User: The target is Clitocypin-2 from Clitocybe nebularis: MASLEDGIYRLRAVTTHNPDPGVGGEYATVEGARRPVKAEPNTPPFFEQQIWQVTRNADGQYTIKYQGLNTPFEYGFSYDELEPNAPVIAGDPKEYILQLVPSTADVYIIRAPIQRIGVDVEVGVQGNTLVYKFFPVDGSGGDRPAWRFTRE

The starting minibinder is: NIVRYLRKWFAELKSVKEFRIHLEAYNKHFKKKHGRDNELVLMPDEELKKIFEKMKNAKKDKDLLDFYKKYFLQ

How does it sit?

Reply: All complexes here are modelled, so both structures and outcomes are predictions rather than measurements. The binder gathers around a target loop running from P41 to F47. Helix 1 meets it with I2, Y5 and W9, helix 2 with H22, A25, Y26 and H29, and helix 4 with Y68 and F72. Binder E18 and I21 rest against target V23.

User: What does K17E+A25G+H29S do?

Reply: This mutant is predicted to bind better and becomes the incumbent, the design that further swaps build on. Binder S29 retains histidine's contact with target F46 and adds a hydrogen bond to target E40. G25 only grazes target P41, and position 17 makes no lasting contact. Smaller side chains may let helix 2 settle, though no swap is isolated.

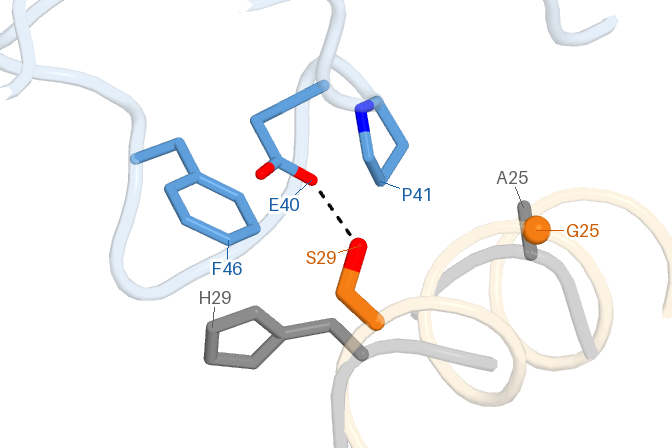
H29S and A25G beside target E40, P41 and F46, with old side chains gray, new ones orange and target residues blue. Only one of the repeated predictions is pictured each time, with dashes for its possible hydrogen bonds; some don't hold up in repeat predictions, and the text doesn't count them.

User: And E18V+S29E+K32L?

Reply: Predicted binding is far worse. Binder E29 replaces the hydrogen bond to target E40 with a probably repulsive pairing of acids. V18 still meets target V23, while L32 gives up a faint touch on target N128.

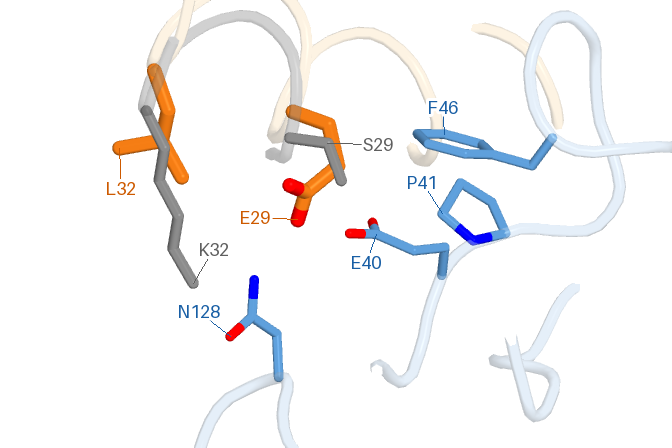
S29E and K32L with target E40, P41, F46 and N128.

User: What about R4E+F72M?

Reply: It is predicted to bind far worse, with no reliable placement. Binder F72 may need its ring against target P44, but the charge reversal at R4, which has no regular partner, could also matter.

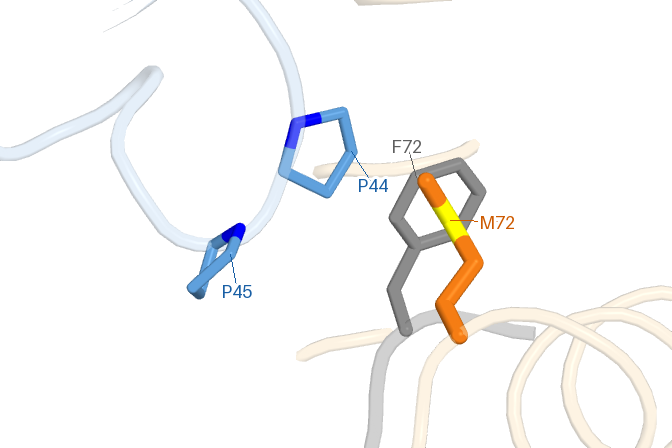
F72M near target P44 and P45.

User: How does E18S+S29N+Y68I fare?

Reply: Worse, by prediction. Binder N29 still hydrogen-bonds to target E40 but leaves F46. S18 hardly reaches target V23, and I68 keeps target P44 while losing P45. Thinner nonpolar packing may outweigh new contacts along helix 1.

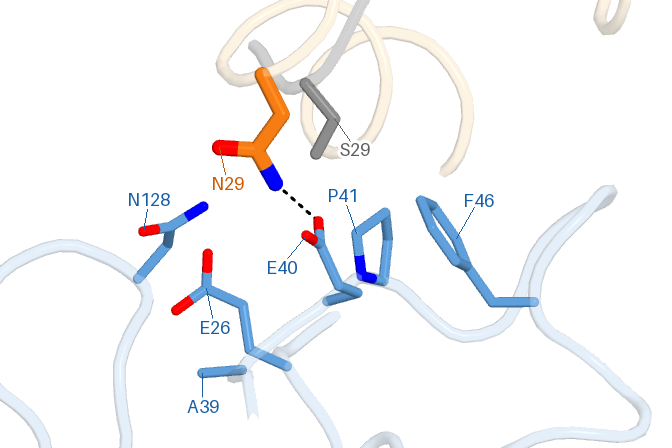
S29N among target residues including E40, P41 and F46.

User: What happens with E18Y+Y26F?

Reply: The mutant is expected to bind far worse. Without its hydroxyl, binder residue 26 holds target T43 and P45 but loses F46, while Y18 stays on target V23. Either the missing hydroxyl or the added bulk could be responsible.

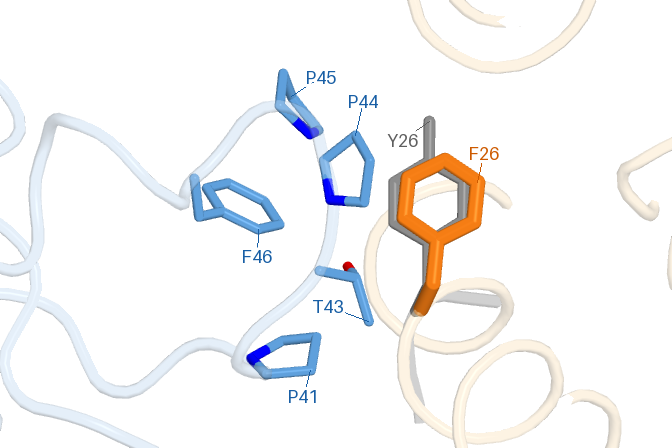
Y26F beside target T43, P44, P45 and F46.

User: And Y5R+K8R+K33L?

Reply: Modelled binding is worse. Binder R5 keeps target F47 and hydrogen-bonds to N42, but trades tyrosine's packing on target E48 for a positive charge near target R10, a plausible penalty. Binder R8 gains a salt bridge to target E152, and position 33 stays unengaged.

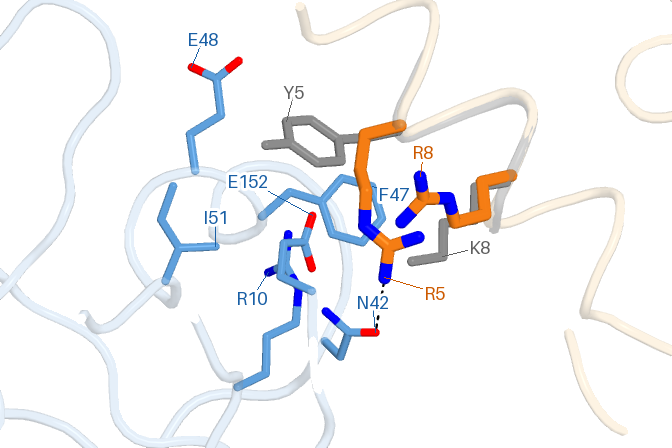
Y5R and K8R with target R10, N42, F47, E48 and E152.

User: What of P44S+F72W, which changes the binder's own P44?

Reply: It is predicted to bind far worse, and its placement is uncertain. Tryptophan may fit target P44 less well than phenylalanine does, or removing the binder's proline, which has no stable target contact, may loosen its loop.

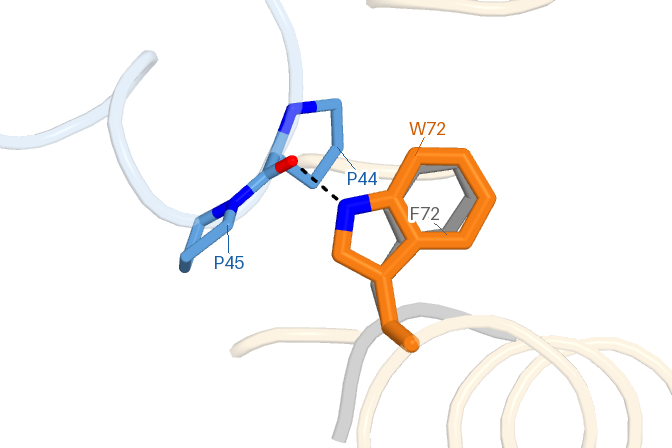
F72W near target P44 and P45.

User: How about E18M+Y26H+K32Y?

Reply: The prediction is far worse binding, without a trustworthy pose to explain it. In the incumbent, Y26 lies against target T43, P45 and F46, a surface that the smaller histidine may cover poorly.

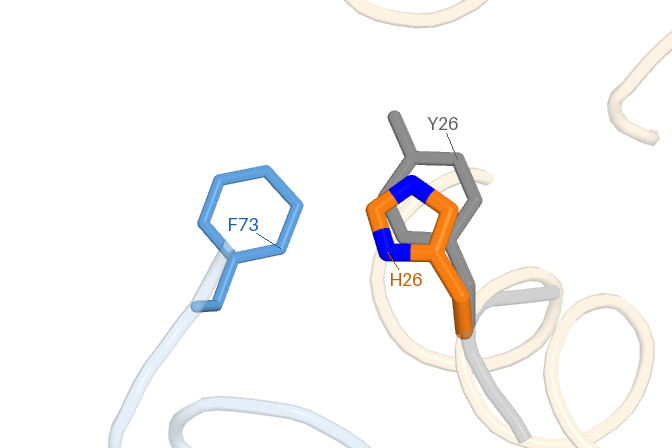
Y26H with target F73, the old binder laid onto the new pose.

User: And K8R+N38D?

Reply: This mutant is predicted to bind slightly better and becomes the incumbent. Where lysine only brushes target E152, binder R8 forms a salt bridge, though it also nears the positive target R10. D38 has no lasting partner, so arginine's reach is the likelier help. Binder I2 loses its packing on target F47, as does Y26 on target F46.

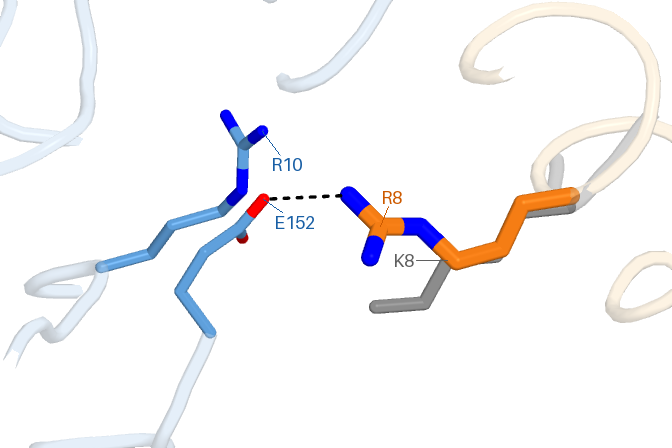
K8R with target R10 and E152.

User: What does K49L+K62S+D63E give?

Reply: Slightly better predicted binding, so these swaps carry forward. None of these binder positions steadily touches the target before or after, and the contacts leave the gain unexplained.

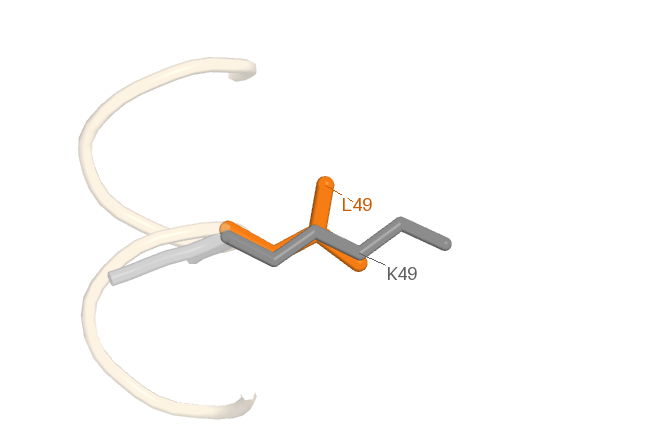
K49L, with no target residue close enough to draw.

User: What about N1V+G25I?

Reply: Computed binding is far worse. Binder V1 now lies against target E48 and L69, and I25 against target G24 and P41. However, the incumbent's salt bridge from K28 to target E26 disappears, and S29 leaves target F46. Bulk at position 25 may displace helix 2.

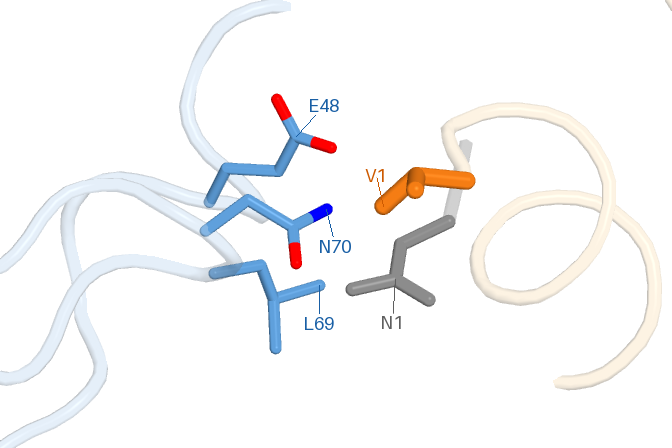
N1V beside target E48, L69 and N70.

User: And N1D+G25A+S62K?

Reply: It is predicted to bind far worse. Binder D1 puts an acid near target E48, while K62 stays unengaged. A25 regains target P41, but the bridge from K28 to target E26 goes again, suggesting that even a methyl group shifts the helix.

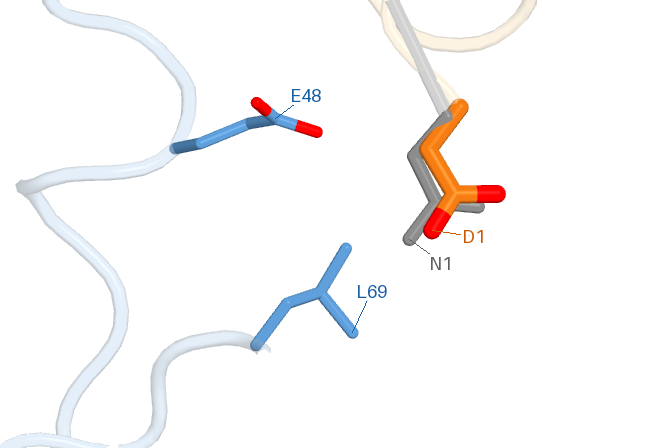
N1D beside target E48 and L69.

User: How does W9Y+Y26R do?

Reply: Far worse in the predictions, with no dependable pose. The incumbent's W9 spans target T43, P44 and F47, and its Y26 covers target P45. A smaller ring and a flexible, charged chain probably match that largely nonpolar patch poorly.

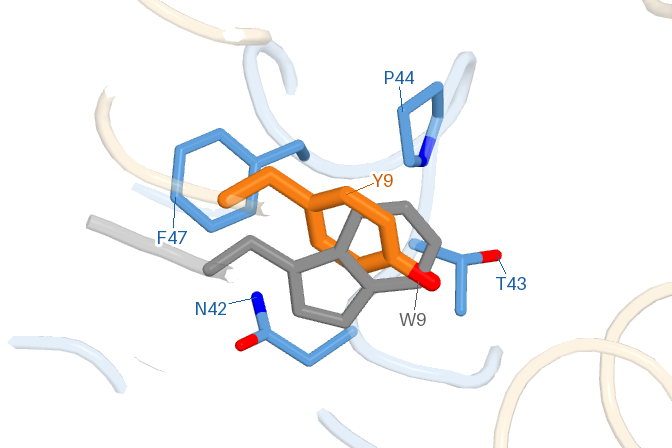
W9Y with target N42, T43, P44 and F47.

User: What about I2R+H22E?

Reply: Expected binding is worse. Binder R2 turns a glancing contact with target E48 into a salt bridge, and E22 keeps target T43 while adding V23 and a hydrogen bond to the backbone of target G24. Losing the bridge from binder K28 to target E26, or partly burying an acid, may outweigh those gains.

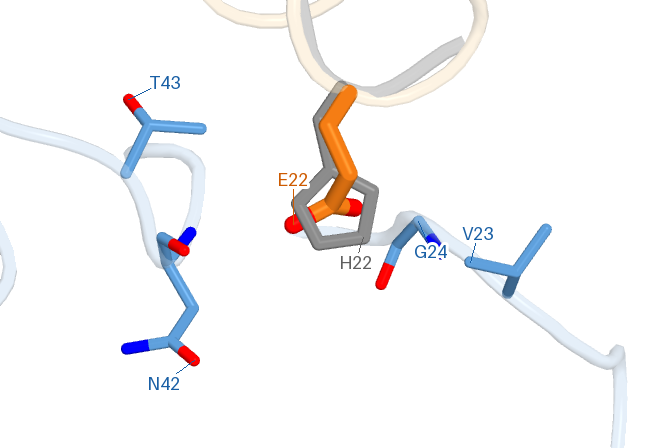
H22E with target V23, G24, N42 and T43.

User: And N1D+R8K+G25A?

Reply: This mutant is predicted to bind far worse. Binder D1 makes a backbone hydrogen bond to target E48, but K8 lacks arginine's bridge to target E152, which binder R4 takes up. A25 meets target P41, and K28 again parts from target E26. That points toward position 25, although position 1 changes alongside it.

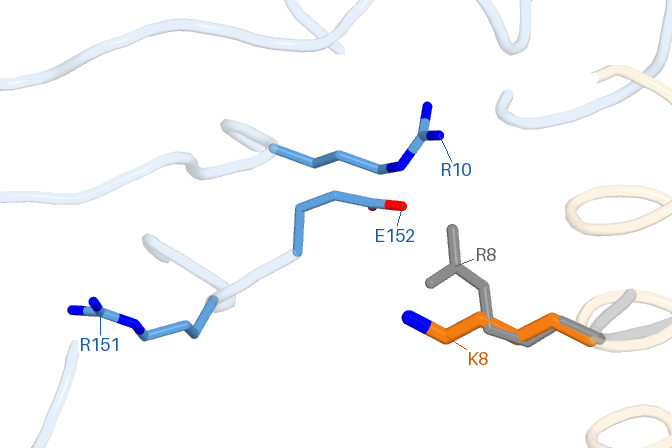
R8K near target R10, R151 and E152.

User: What comes of Y5R+H22E+Y26D?

Reply: Far worse predicted binding, and no convincing placement. Charges replace binder rings that rest on target F47, E48, T43 and P45, probably removing too much packing surface.

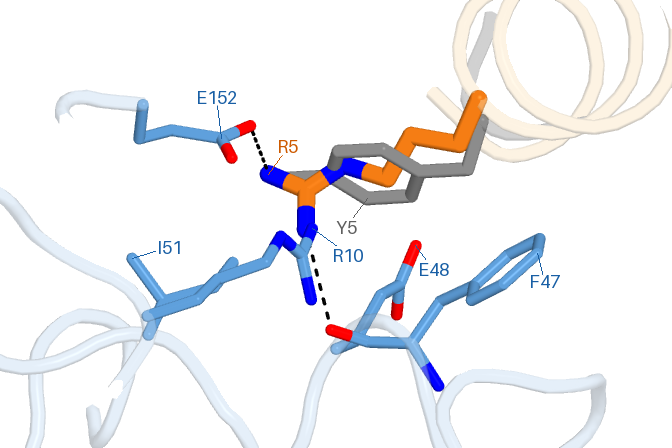
Y5R with target R10, F47, E48, I51 and E152.

User: And S29T+L49K+F72W?

Reply: It is predicted to bind far worse. Binder T29 keeps the hydrogen bond to target E40 but loses F46. W72 stays on target P44 and adds a hydrogen bond to its backbone, while K49 has no lasting contact. Threonine's branch or tryptophan's size may disturb the fit.

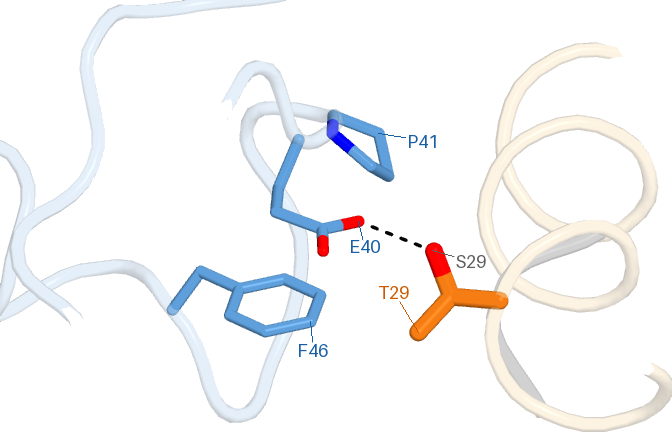
S29T beside target E40, P41 and F46.

User: Which design is best overall?

Reply: The incumbent, carrying K8R+K17E+A25G+H29S+N38D+K49L+K62S+D63E, is predicted to bind far better than the start, with moderate confidence in its modelled interface.

Its sequence is: NIVRYLRRWFAELKSVEEFRIHLEGYNKSFKKKHGRDDELVLMPDEELLKIFEKMKNAKKDSELLDFYKKYFLQ

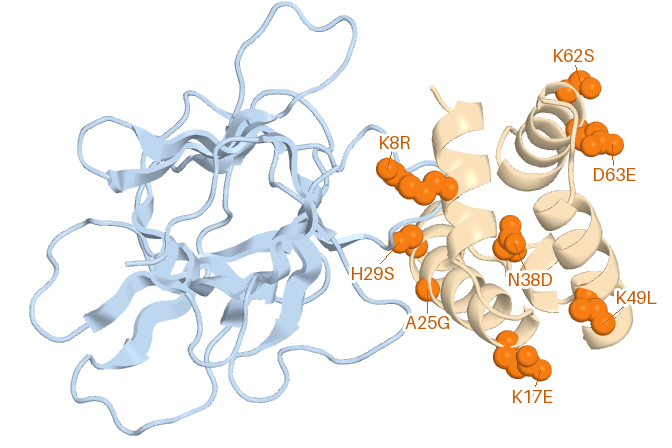
The whole final complex, target pale blue and binder pale orange, with side chains that differ from the start as orange spheres.

User: What does this target want from a binder?

Reply: The predictions favor aromatic rings around the target's T43 to F47 stretch, supplied by binder Y5, W9, H22, Y26, Y68 and F72. Flat rings generally pack well against prolines and phenylalanines like those in this loop. Binder L6 also leans on target F47, while E18 and I21 cover target V23.

On helix 2, they favor glycine at 25, facing target P41, and serine at 29, the only residue tried there that both hydrogen-bonds to target E40 and touches F46. Long positive side chains, binder R8 and K28, pair with target E152 and E26 respectively.

They disfavor bulk at binder position 25, acids facing target E40, and replacing or resizing the interface rings, even when a new hydrogen bond appears. Because the swaps come in groups, each of these preferences remains an inference.